User: The target is a CopG domain-containing ribbon-helix-helix protein from Corynebacterium, and the binder is an 84-residue miniprotein.

Target: MAMNLRLTPEIDEKLEALAAMDGASKQQVISQLISERFERVDAREFAERELNAFFDARQDLMERLRDI

Starting binder: MKIKLEDLSKEGVKELAKEMYEYFENIVKNAPDSKKGRRKIYKMLLLFEVLLEKAGIDFPISDKLSDIKKGKDYFNSIKDIIKQ

Predicted structure:
Amino acid sequence: MAMNLRLTPEIDEKLEALAAMDGASKQQVISQLISERFERVDAREFAERELNAFFDARQDLMERLRDI
Amino acid sequence: MKIKLEDLSKEGVKELAKEMYEYFENIVKNAPDSKKGRRKIYKMLLLFEVLLEKAGIDFPISDKLSDIKKGKDYFNSIKDIIKQ
């Protein structure tokens, strides 16, 4: 399903600049940005779980640091 | 009962970041100039972004780490942030 996207002049100008820098169409730039943002959201959720696991394994360290 | 990150003060979280920095330092320094090396650095930087955020330190990572040197520069800047 196609959609129409209305951008402010400011945002459209920035999009045009990005498209020129990448040698790509506006649509290609938008698609890439959305994909990158979504991957980052997923990656951050995974990173939070990895952090908790990392320090769950190092509870002696956590205990020492709780009091400072 | 396990101590969680949210149980620590901001100073405690900052000290955790110092310990984690030392753990990853050689891995980042020796990361190959390749797609796998860049992704490894990117994932490590996200761990620091999340951890430092809990200490109230804004350390946003670029979504485009296409350059291994830029990734290593980001990691090196963590040292200055956590050792203030």

Where do they meet?

Reply: Along a mostly helical stretch of the target, from charged Arg40 and Arg44 to hydrophobic Leu51, Phe54, Phe55, Met62 and Leu65. Every structure and change in binding here is predicted, not measured. Each step is compared with the incumbent, the best design so far.

User: What does methionine in place of the binder's Leu47 do?

Reply: It ranks better and becomes the incumbent. This helix 2 residue still touches target Ala47 and Leu51 and adds Glu50, perhaps through its longer, flexible side chain.

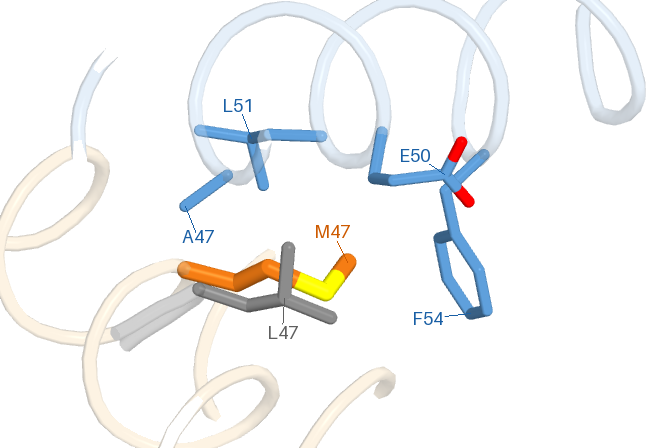
Methionine (orange) in place of Leu47 (gray), beside target Ala47, Glu50 and Leu51 (blue). In every panel, a dashed line is a polar contact in that particular model; a bond that most other predictions lack is treated as absent in the text.

User: And threonine in place of Ile3, isoleucine in place of Met20 and leucine in place of Met47?

Reply: A large predicted loss, so the incumbent stays. Ile3, in a loop, lies against target Met62, Glu63 and Arg66, and Met20, in helix 1, against target Leu51, Phe54 and Phe55. The variant has no reliable placement, leaving the cause unresolved.

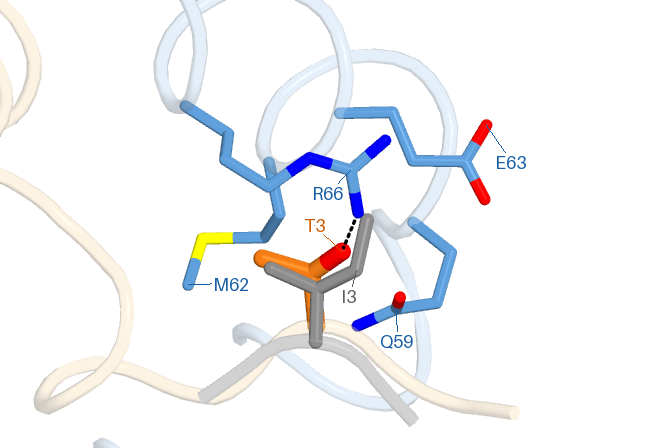
Threonine in place of Ile3, with target Gln59, Met62, Glu63 and Arg66.

User: Alanine in place of Ile3, lysine in place of Leu16 and aspartate in place of Glu49?

Reply: This ranks far worse and is dropped. Its position is uncertain, but lysine may bring charge into Leu16's hydrophobic site, and shorter aspartate may miss Glu49's salt bridges to target Arg40 and Arg44.

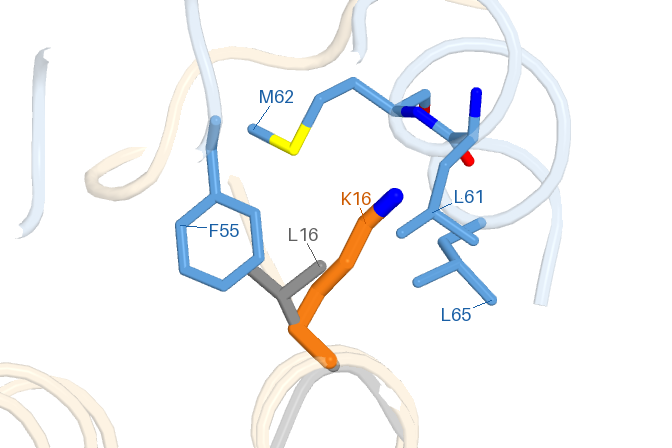
Lysine in place of Leu16, overlaid on the earlier pose, with target Phe55, Leu61, Met62 and Leu65.

User: Valine in place of the binder's Leu51?

Reply: Predicted affinity is about level, so leucine stays. Valine keeps target Leu51 but loses Phe55, a contact that seems dispensable here.

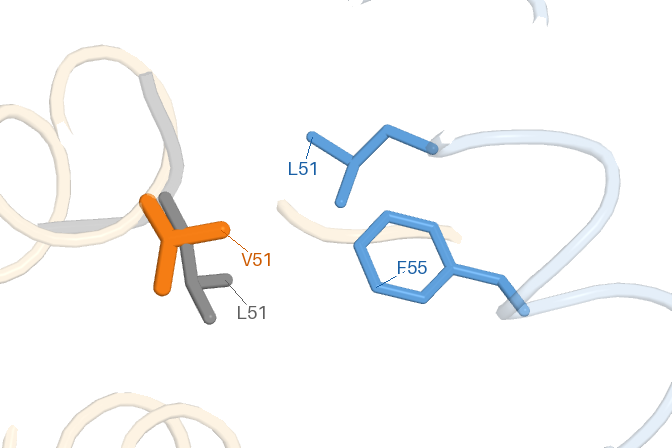
Valine in place of binder Leu51, with target Leu51 and Phe55.

User: What about glycine in place of Asp7, isoleucine in place of both Met47 and Val50, and alanine in place of Ser62?

Reply: The modelled interface deteriorates sharply, and nothing is kept. Asp7 and Ser62 only graze the target, whereas Met47 and Val50 both meet target Leu51. Disturbed helix packing is plausible, but no dependable structure confirms it.

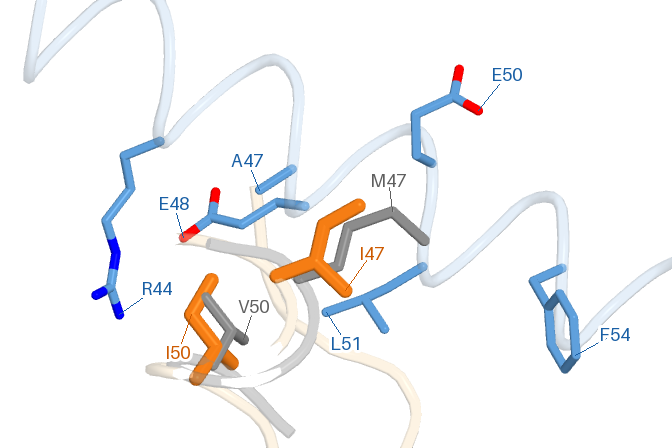
Isoleucine in place of Met47 and Val50, with target Arg44, Ala47 and Leu51.

User: Isoleucine in place of Glu15, lysine in place of Arg39, phenylalanine in place of Tyr42 and arginine in place of Lys43?

Reply: Together they are expected to enhance affinity, and all carry forward. Ile15 loses target Ile68 but keeps Leu65, probably a better partner for a nonpolar residue. Phe42 rests against target Arg40, where tyrosine made a hydrogen bond. Arg43 still meets target Phe46, and position 39 makes no lasting contact. Credit belongs to the group.

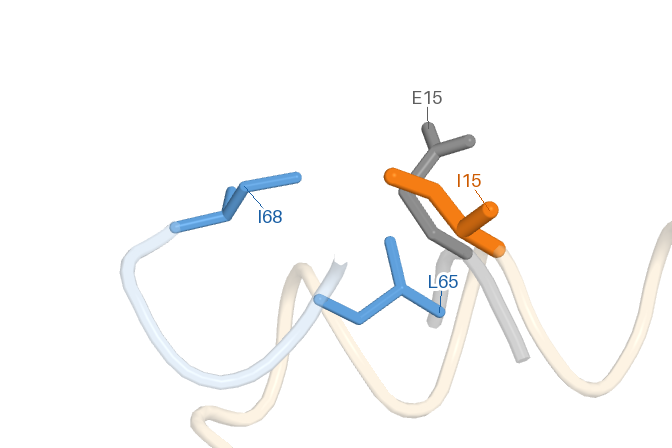
Isoleucine in place of Glu15, with target Leu65 and Ile68.

User: Asparagine in place of Leu16, phenylalanine in place of Leu46 and tyrosine in place of Glu53?

Reply: The predicted loss is large, so the incumbent holds. No trustworthy pose emerges, though polar asparagine probably suits Leu16's hydrophobic neighbours poorly, and tyrosine cannot reproduce Glu53's salt bridge to target Arg44.

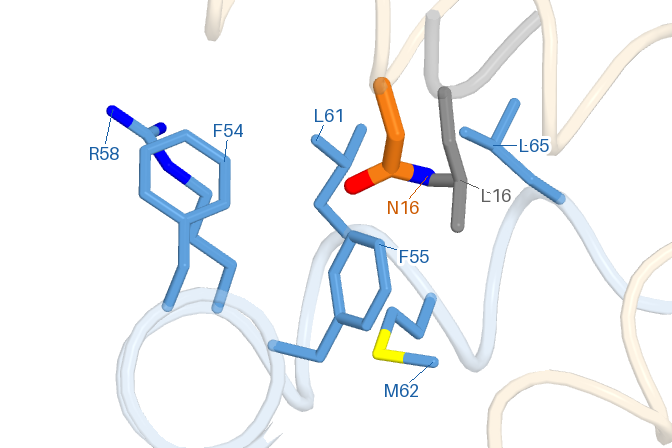
Asparagine in place of Leu16, with target Phe55, Leu61, Met62 and Leu65.

User: Tryptophan in place of Arg43?

Reply: It ranks far worse, and arginine stays. Tryptophan retains target Phe46 and adds Ala43, but binder Ser62 and Asp63 lose polar links to target Arg40 and Arg37, respectively. The bulky ring may shift the binder.

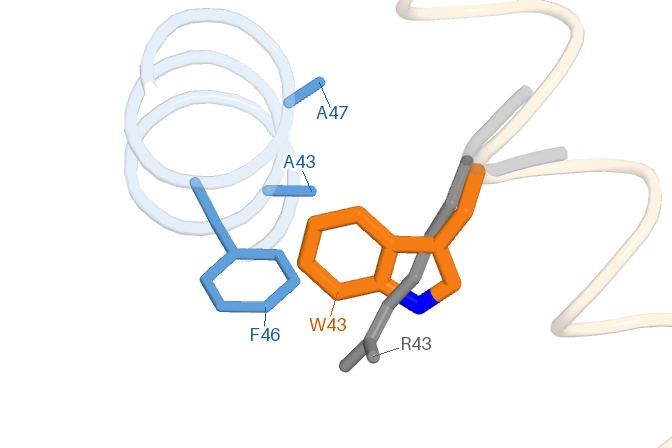
Tryptophan in place of Arg43, with target Ala43, Phe46 and Ala47.

User: Glycine in place of Ile3, glutamate in place of Met20, serine in place of binder Leu51 and glutamine in place of Asp63?

Reply: This step is expected to reduce affinity greatly and is discarded. The binder cannot be placed confidently. Removing three hydrophobic side chains could contribute, as could losing the charge that pairs with target Arg37 and Arg40.

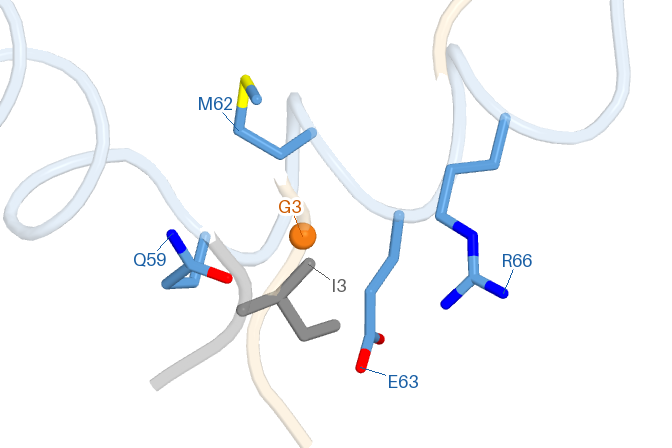
Glycine in place of Ile3, with target Gln59, Met62, Glu63 and Arg66.

User: Leucine in place of Met47, on its own?

Reply: A large predicted loss, so methionine remains. Leucine touches the same three target residues, so local contacts do not explain it. Binder Ser62 and Asp63 again lose interactions with target Arg40 and Arg37, suggesting a wider shift.

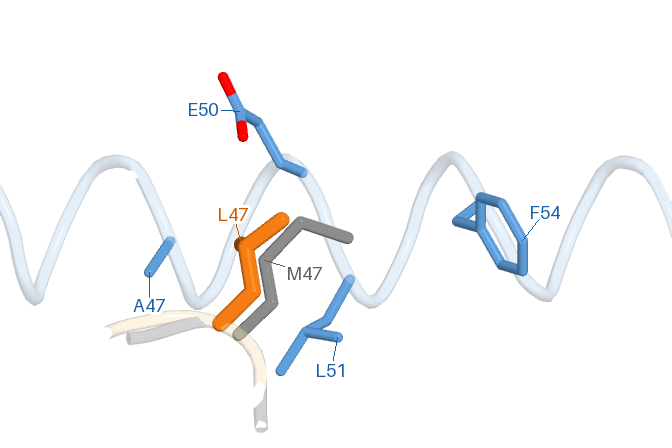
Leucine in place of Met47, with target Ala47, Glu50 and Leu51.

User: Leucine in place of Ile3, arginine in place of both Lys4 and Glu19, and tyrosine in place of Leu46?

Reply: The modelled interface deteriorates, and none is adopted. Leu3 preserves the old contacts, Arg4 adds target Asn52, and Tyr46 hydrogen-bonds to target Arg40. However, Arg19 approaches target Arg64, possibly causing repulsion, and binder Leu5, Leu16 and Met20 lose some packing.

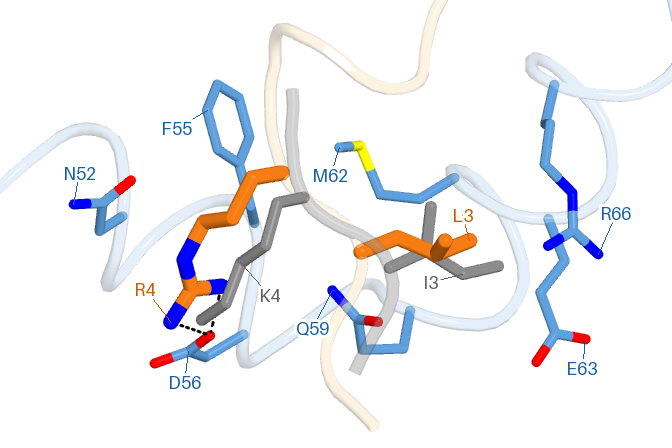
Leucine in place of Ile3 and arginine in place of Lys4, with target Asn52, Asp56, Gln59 and Met62.

User: Valine in place of Leu46?

Reply: The ranking hardly moves, leaving the incumbent unchanged. Valine keeps target Ala43 and Arg44 and adds Ala47, so a smaller side chain apparently suffices.

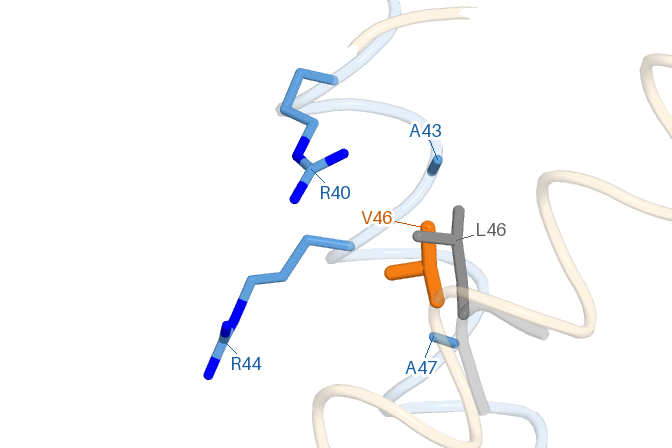
Valine in place of Leu46, with target Ala43, Arg44 and Ala47.

User: Methionine in place of Leu16, lysine in place of Glu19, and leucine in place of both Met20 and Glu53?

Reply: The set ranks worse and is dropped. Met16 adds target Phe54, but Leu20 loses target Leu51 and Phe55, and Leu53 gives up the salt bridge to target Arg44. Those losses may outweigh the addition.

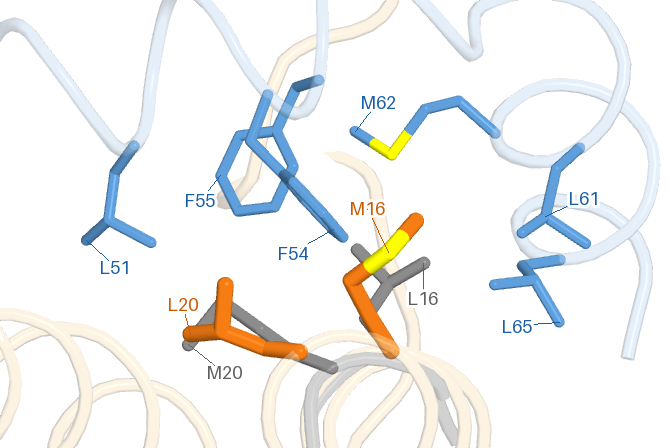
Methionine in place of Leu16 and leucine in place of Met20, with target Leu51, Phe54 and Phe55.

User: Valine in place of each of Met20, Leu46 and Ile61?

Reply: A predicted gain, giving a new incumbent. Val20 keeps target Leu51 and Phe54 while losing Phe55, Val46 keeps its neighbours, and Val61 retains the backbone hydrogen bond to target Arg40. Binder Arg43 gains a salt bridge to target Asp42, which may help. Val46 alone is neutral, so the gain probably involves the other substitutions.

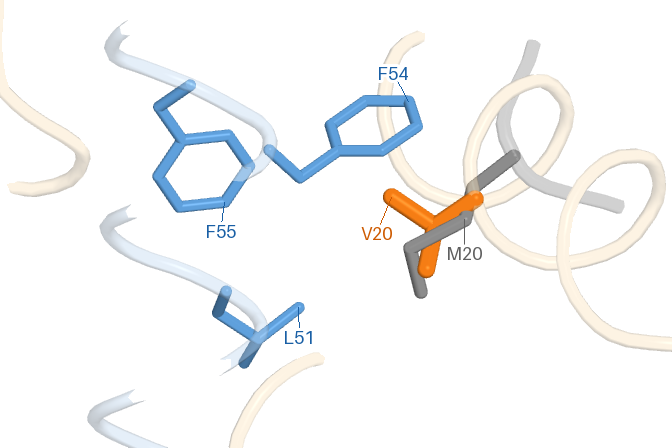
Valine in place of Met20, with target Leu51, Phe54 and Phe55.

User: Tyrosine in place of Met44, isoleucine in place of Val50 and serine in place of Asp63?

Reply: The modelled interface improves, and all three are kept. Tyr44, like methionine, meets target Phe46, while Ile50 settles against target Arg44, which valine only brushes. Ser63 sacrifices a salt bridge to target Arg40 but removes a negative charge near target Glu36. Closer packing or less repulsion could each help.

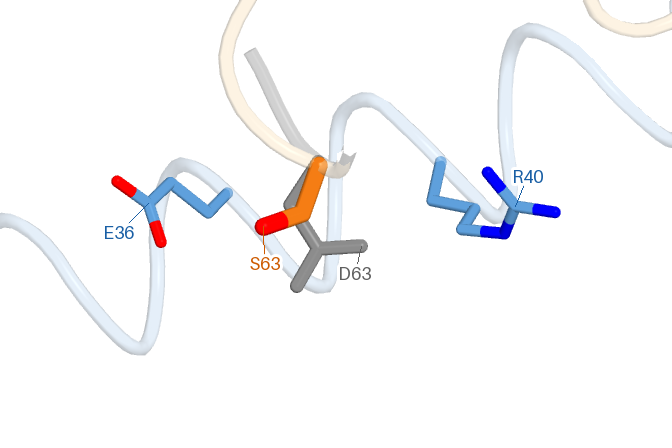
Serine in place of Asp63, with target Glu36 and Arg40.

User: Asparagine in place of Leu16, arginine in place of Tyr44 and glutamine in place of Glu49?

Reply: They are expected to reduce affinity sharply, so the incumbent stands. The new contacts are uncertain, but two packing residues become much more polar, and the charge pairing with target Arg40 disappears.

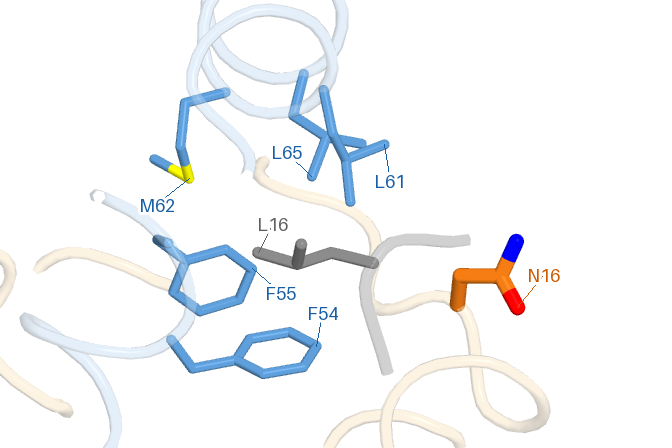
Asparagine in place of Leu16, with target Phe55, Met62 and Leu65.

User: Serine in place of Leu5?

Reply: Predicted binding is essentially unchanged, and leucine is retained. Serine still touches target Phe55, although binder Leu8 loses target Met62. This loop position seems tolerant.

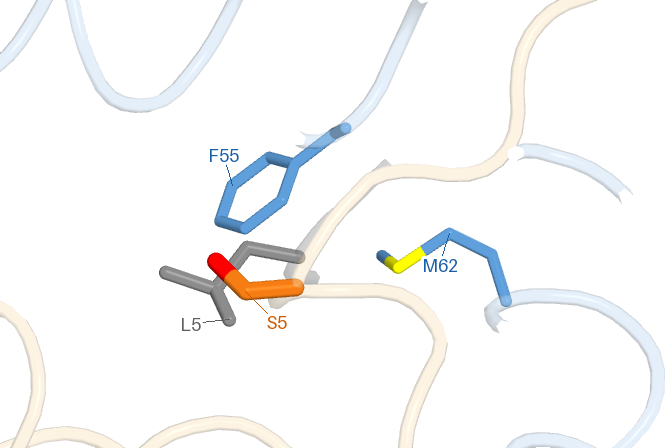
Serine in place of Leu5, with target Phe55 and Met62.

User: Isoleucine in place of Val20, methionine in place of Val46 and glutamate in place of Lys64?

Reply: That ranks worse and is not kept. Met46 adds target Arg40 and Ala47, but Ile20 loses target Leu51. Glu64 loses lysine's contact with target Glu36, perhaps because like charges repel.

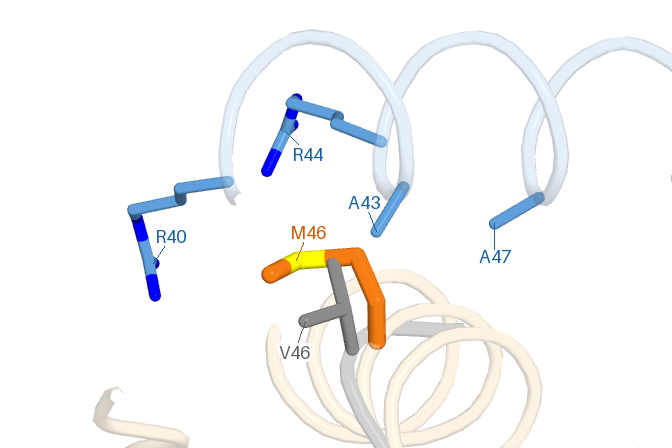
Methionine in place of Val46, with target Arg40, Ala43, Arg44 and Ala47.

User: Which design is best overall?

Reply: The incumbent from the step introducing Tyr44, Ile50 and Ser63, which ranks far better than the start and has a confidently predicted interface. It also carries Ile15, Val20, Lys39, Phe42, Arg43, Val46, Met47 and Val61.

Final binder: MKIKLEDLSKEGVKILAKEVYEYFENIVKNAPDSKKGRKKIFRYLVMFEILLEKAGIDFPVSSKLSDIKKGKDYFNSIKDIIKQ

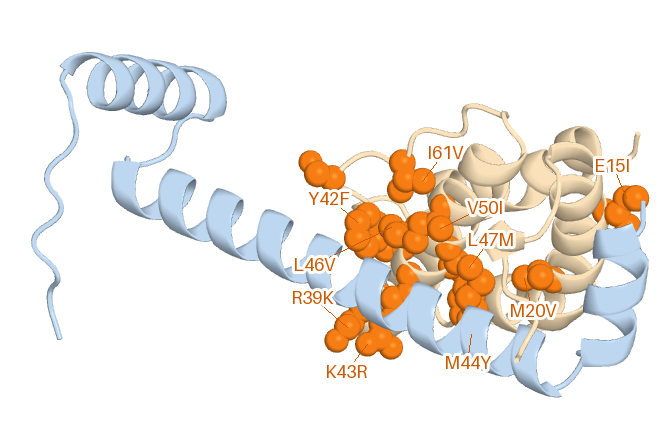
The final complex, with the target pale blue, the binder pale orange and substituted side chains as orange spheres.

User: What does this target want from a binder?

Reply: The predictions favor hydrophobic side chains at binder positions 3, 8, 15 and 16, covering the patch around target Met62 and Leu65, with Val20 and Tyr23 against target Phe54. Along helix 2, methionine at 47 has the clearest individual support, and arginine at 43 is strongly preferred to tryptophan. Aromatics at 42 and 44 and isoleucine at 50 are supported only in combination, while leucine or valine suits 46. Binder Glu49 and the backbone of Val61 supply polar partners for target Arg40.

The predictions argue against leucine at 47 and, less directly because those substitutions come in groups, against polar residues at 16, small ones at 3, and like charges near target Glu36 or Arg64.